# Tuning a nanobody against CutA

Let's begin with an aspartate. It sits in a loop of our target, the divalent-cation tolerance protein CutA, and all three binding loops, or CDRs, of our starting nanobody converge on it. Every structure and binding outcome here is computed, not measured.

Here is the target: MATYGIVLVTVDTQESAQEIAQALVGDRLAACVNLYPIHSVYTWEGKVEQAAEWQLIIKTDLALFPKIETALGMLHPYDVPEILAIPIHQGSEPYMAWLAHNTQSSG

And here is the starting nanobody: QVQLVESGGGLVQAGGSLRLSCAASGFAVSDYGMGWYRQAPGKQRELVAAIRSSGITYYGDSVKGRFTISRGNAKNTVYLQMNSLSVEDTAVYYCARVASLRSRIGLEEGYAYWGQGTQVTVSS

The two are predicted to dock like this:
């Protein structure tokens, strides 16, 4: 019944990305978070704009998504942060076992 | 044509309460992060409170537990309820709206639209 996936989140600075990643992993809301710099291109008020940002790829049990959203509401500095969940179609057996072990204890 | 108009400032005794209003036009207050800033003479403008478009609130350390930010959707207005006021709360209070949904809610640089301010004076 578990659905594992990734949650995509962006933020403007490395410091904020690291703070979010450490909090999510420390609270076992994520098994792993990858961080890397990106350039975002988007439309705002009828114009094409761009910004330097940081991408977080959050590997987790998607049952935890509501808790992750709540945590990001406290941790993420943006007015409306980008938060998108994608289920993992397939993963290697040893990695998926590790992911399951390292997200929120089953009780 | 974004406009923000503050009201409700005035003179109040220490320990008292005051409610500031920020009437908005040109946008819906529920769609954007909103904030209250204040500036005392000789000091830098500082964040008092902010509310995200989601409704999540954020407060400066010196006002936590005493001040409350809220929105009235029917009147398109943002409020700041200020309780247990002290002389240190004396300042011009400004209402502001974020520049974009990607703006940092807690940083002054994330706000592009500002009201003219309303004076709050707390007497001892």

Numbering runs sequentially along each chain, with no antibody scheme. Each candidate is made from the current lead, the best design so far, and compared with it.

## 1. R to Y at position 97

We start at the base of CDR3, where R97 only grazes the target's E45. Tyrosine is evaluated here for its effect on binding, and the computed call is strongly unfavorable. The nanobody can no longer be placed reliably. So faint a contact hardly explains that, though a positive charge near E45 may matter.

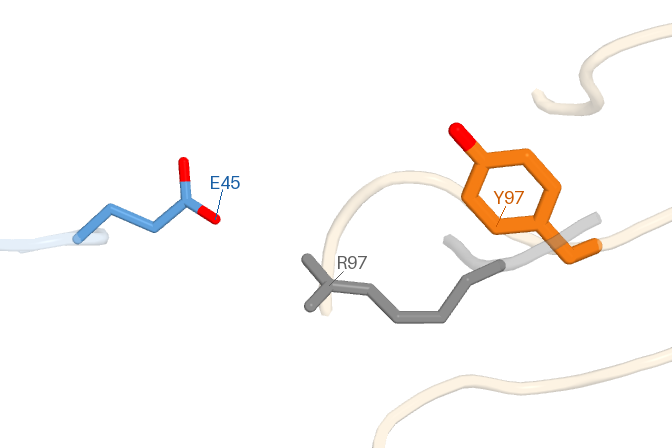
R to Y at position 97 beside target E45, with the old side chain gray, the new one orange and the target blue. In every panel, a dashed line is a polar contact in that particular model; the discussion ignores those that don't recur across predictions.

## 2. R to G at position 52

In CDR2, R52 hydrogen bonds to the target backbone at G73, H76 and Y78. Glycine removes the side chain entirely. This variant is predicted to bind worse. Its placement is uncertain, plausibly because those bonds help anchor the loop.

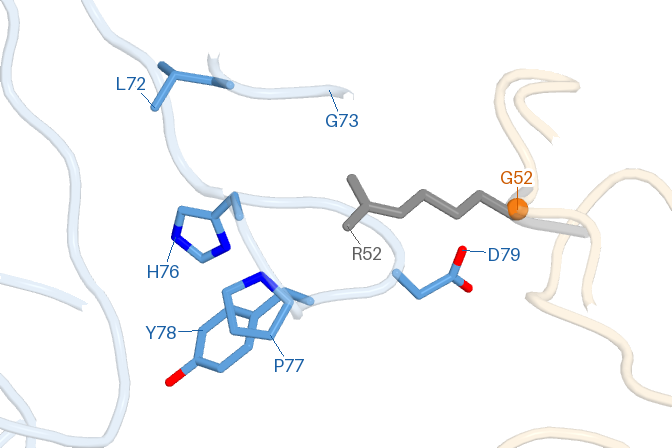
R to G at position 52, laid onto the earlier design's pose, with target G73, H76 and Y78.

## 3. I to M at position 105

I105, in CDR3, shares a backbone hydrogen bond with the target's P77. Putting flexible methionine here should leave predicted binding about the same. The bond survives, and M105 also rests against target D79, apparently to little benefit. We keep isoleucine.

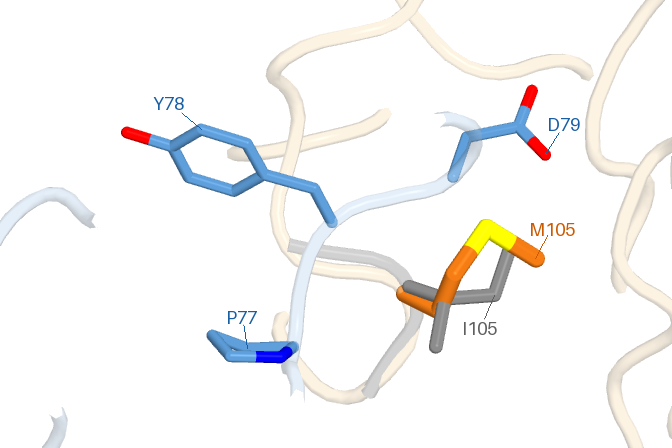
I to M at position 105, with target P77, Y78 and D79.

## 4. R to F at position 102

R102 of CDR3 lies against the target's Y42 and Y78 and forms a salt bridge with its E53. Following an edit to phenylalanine, the nanobody is expected to bind far less tightly. No dependable complex emerges. A ring might suit the tyrosines, but it cannot pair with a glutamate, and that is probably the cost.

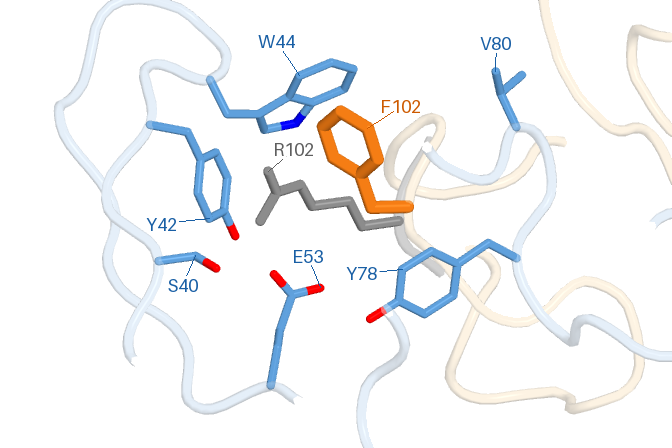
R to F at position 102, with target residues including Y42, E53 and Y78.

## 5. I to P at position 105

Back to I105 and its backbone bond with target P77, this time with proline. The predicted effect on binding is neutral, and the lead stays. Proline has no amide hydrogen to donate, and the bond disappears, but a new contact with target D79 or a stiffer loop may compensate.

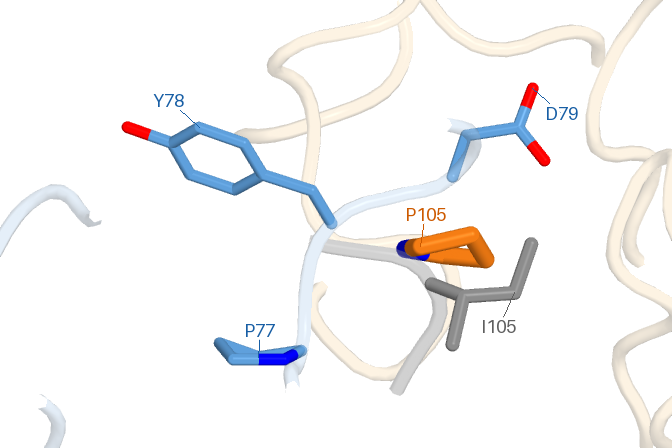
I to P at position 105, with target P77, Y78 and D79.

## 6. S to L at position 103

S103, in CDR3, bonds backbone to backbone with the target's D79, our opening aspartate. The leucine variant is predicted to bind far worse. It finds no trustworthy position on the target. Leucine could in principle make the same bond, so the trouble may be bulk or the missing hydroxyl.

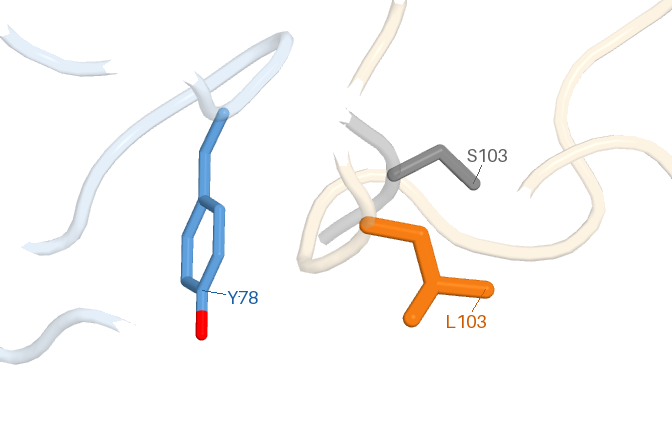
S to L at position 103, beside target Y78.

## 7. S to R at position 103

Take the same serine, with its backbone bond to target D79, and make it long and charged. Arginine here should make binding much weaker, according to the prediction. Again the complex is ill defined. With both a greasy and a charged replacement failing, the loop probably needs something small here to keep its shape.

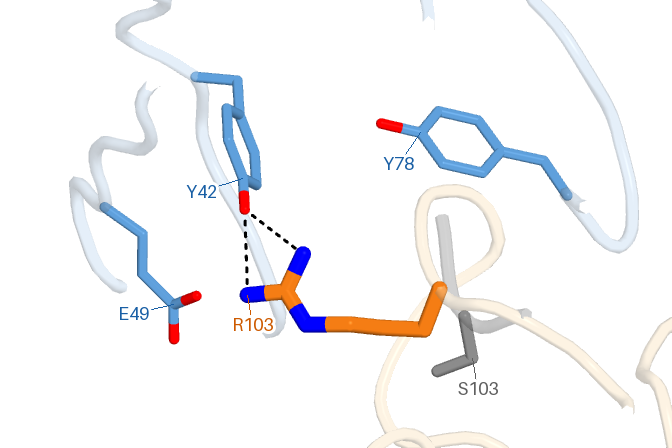
S to R at position 103, with target Y42, E49 and Y78.

## 8. R to K at position 52

Return to R52, which bonds to the target backbone at G73, H76 and Y78. Following an edit to lysine, the nanobody is expected to bind more tightly, and this becomes the current lead. K52 keeps those bonds and also lies against target D79. Its compact charged tip may fit better among the carbonyls where the target's helix ends.

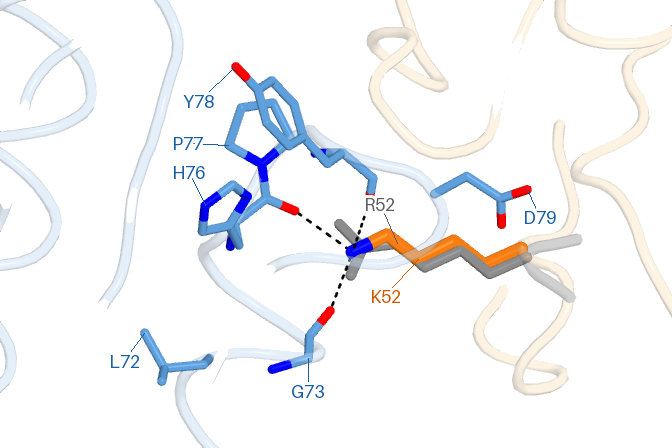
R to K at position 52, with the target stretch from L72 to D79.

## 9. R to H at position 104

R104 in CDR3 forms a salt bridge with target D12, hydrogen bonds to T13 and S16, and leans on P77. We evaluate histidine, and the computed call on binding is unfavorable. Only the P77 contact remains. Shorter and mostly uncharged, histidine seems unable to serve that polar patch.

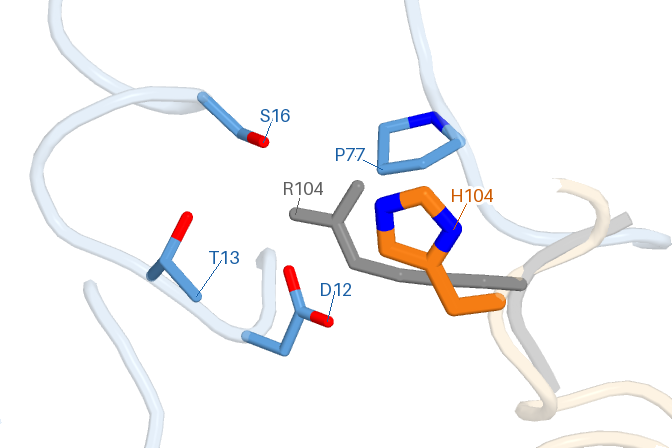
R to H at position 104, with target D12, T13, S16 and P77.

## 10. K to Y at position 52

Our lead's K52 holds the target backbone at G73, H76 and Y78 and touches D79. The tyrosine variant is modelled as binding far worse. Its ring settles against target Y78 and D79, but the hydrogen bonds are gone. Surface contact apparently cannot replace a charged donor.

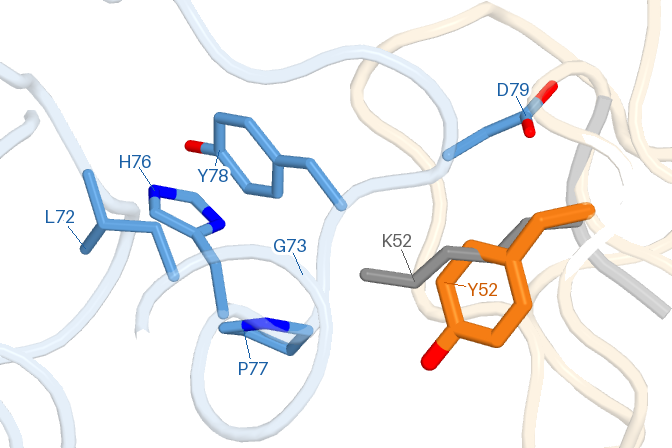
K to Y at position 52, with target residues including G73, H76, Y78 and D79.

## 11. K to L at position 52

What about trading that lysine, bonded to the same target backbone, for plain hydrocarbon? Leucine should make binding much weaker, the prediction says. No reliable arrangement is found. Like glycine and tyrosine, leucine offers the carbonyls no positive charge, which is the likely common thread.

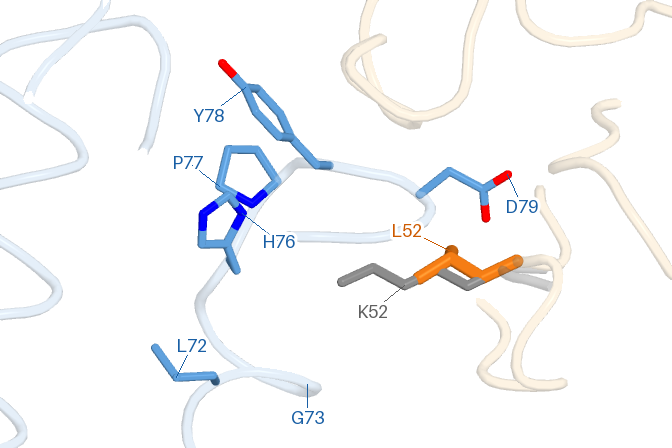
K to L at position 52, with target residues including G73, H76 and Y78.

## 12. S to T at position 53

Next door in CDR2, S53 hydrogen bonds to target D79 through both backbone and side chain. With threonine, the nanobody is expected to bind more tightly, so we carry this edit forward alongside K52. The bonds persist, and T53 now touches target V80. The extra methyl group probably adds hydrophobic contact while the hydroxyl keeps its job.

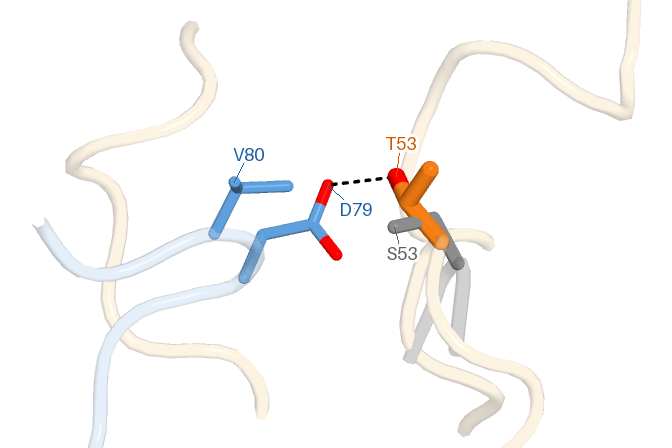
S to T at position 53, with target D79 and V80.

## 13. R to W at position 97

In the current lead, R97 makes a salt bridge with target E45. Tryptophan is evaluated in its place, and the predicted effect on binding is strongly unfavorable. W97 merely brushes E45. Losing the charge pair is the likely cause, perhaps made worse by the large ring.

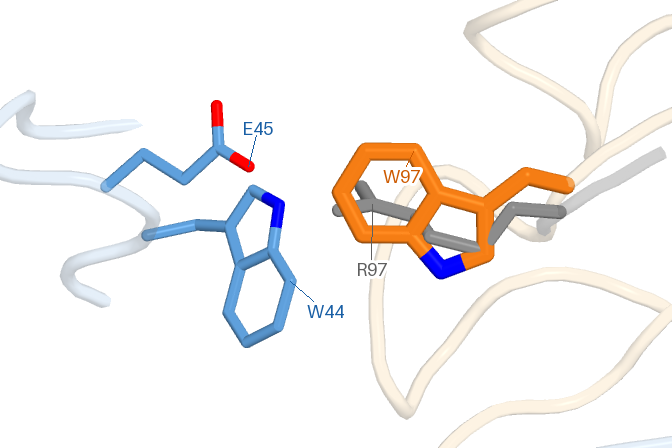
R to W at position 97, with target W44 and E45.

## 14. L to P at position 101

L101 in CDR3 nestles against target W44 and V80 and makes backbone bonds with D79 and V80. The proline variant is predicted to bind about as well, so leucine stays. All those contacts survive, suggesting that the bonds use this residue's carbonyl and that a smaller nonpolar side chain is enough.

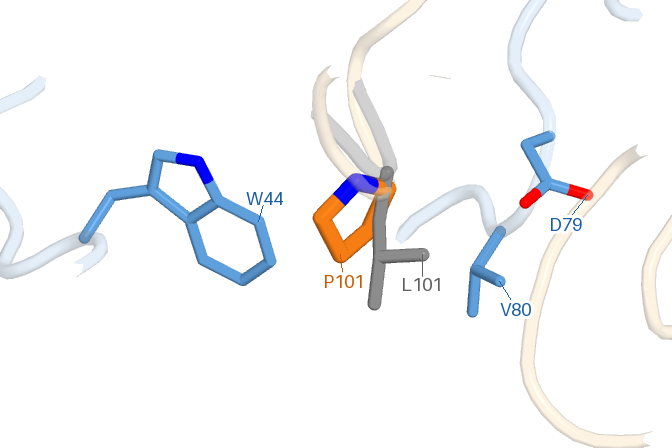
L to P at position 101, with target W44, D79 and V80.

## 15. Y to F at position 58

Y58 of CDR2 hydrogen bonds to the target backbone at G73 and M74, and phenylalanine removes its hydroxyl. This edit should make binding tighter, by prediction, and it joins the current lead. Yet F58 only skims those residues, so the contacts don't explain the gain. Perhaps the hydroxyl costs more to pull out of water than its bonds repay.

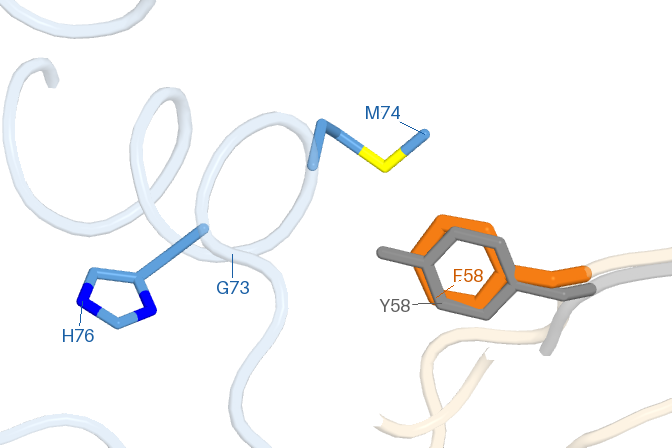
Y to F at position 58, with target G73, M74 and H76.

## 16. R to H at position 97

R97 still pairs with target E45. Following an edit to histidine, the nanobody is expected to bind less tightly. H97 makes no lasting contact with the target. The penalty is milder than with tyrosine or tryptophan, but all three results suggest that this position needs a positive charge with reach.

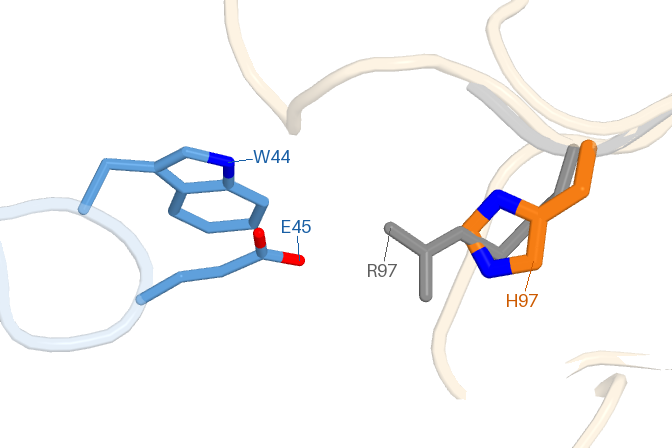
R to H at position 97, with target W44 and E45.

## 17. Y to A at position 32

In CDR1, Y32 rests against target W44. We evaluate alanine, and the computed call on binding is neutral, so tyrosine stays. A32 loses W44 and only just reaches target D79. The ring seems dispensable, possibly because CDR3 also covers W44.

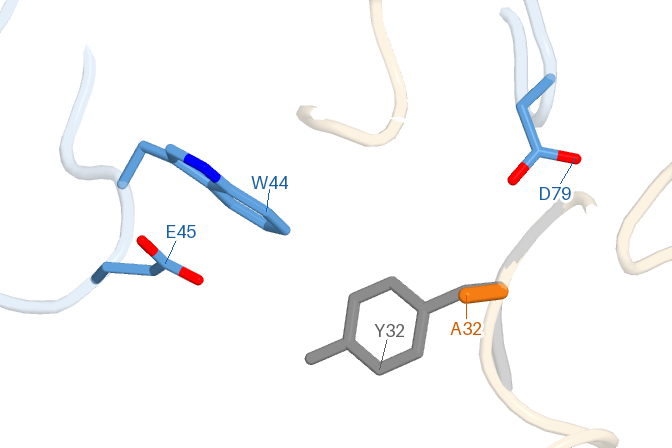
Y to A at position 32, with target W44, E45 and D79.

## What this target wants

The best design is candidate 15, which carries R to K at position 52, S to T at position 53 and Y to F at position 58. It is predicted to bind far better than the starting nanobody, and its interface is modelled with confidence.

Here is its sequence: QVQLVESGGGLVQAGGSLRLSCAASGFAVSDYGMGWYRQAPGKQRELVAAIKTSGITFYGDSVKGRFTISRGNAKNTVYLQMNSLSVEDTAVYYCARVASLRSRIGLEEGYAYWGQGTQVTVSS

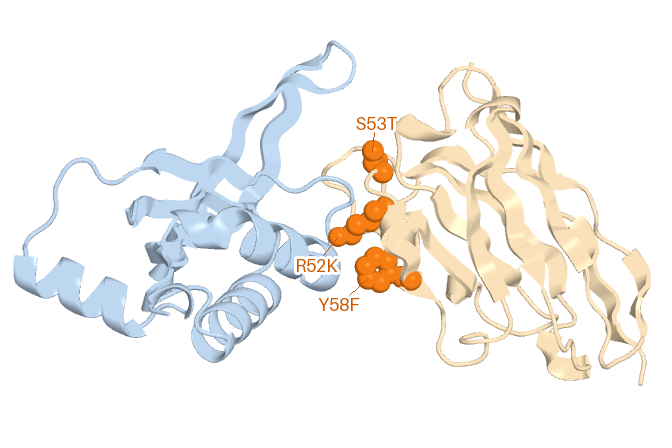
The whole final complex, with the target pale blue, the binder pale orange and the side chains that differ from the start as orange spheres.

So what should you take home? The predictions favor a binder that surrounds the target's D79 with backbone hydrogen bonds, here from positions 33, 53, 101 and 103. In CDR2, they favor a positive donor at 52, with lysine ahead of arginine, threonine at 53 to reach both D79 and V80 of the target, and phenylalanine over tyrosine at 58.

In CDR3, they favor keeping arginines at 97, 102 and 104, facing the target's E45, E53 and D12 respectively, along with a small serine at 103. Either leucine or proline at 101 supplies the nonpolar contact with target W44 and V80, and binder positions 32 and 105 tolerate the replacements tried.

What the predictions tell us to avoid is bulk at 103, removing the charge at 52, and trading any of those CDR3 arginines for an aromatic ring. Each predicted gain comes from a small edit to a closely related side chain in CDR2.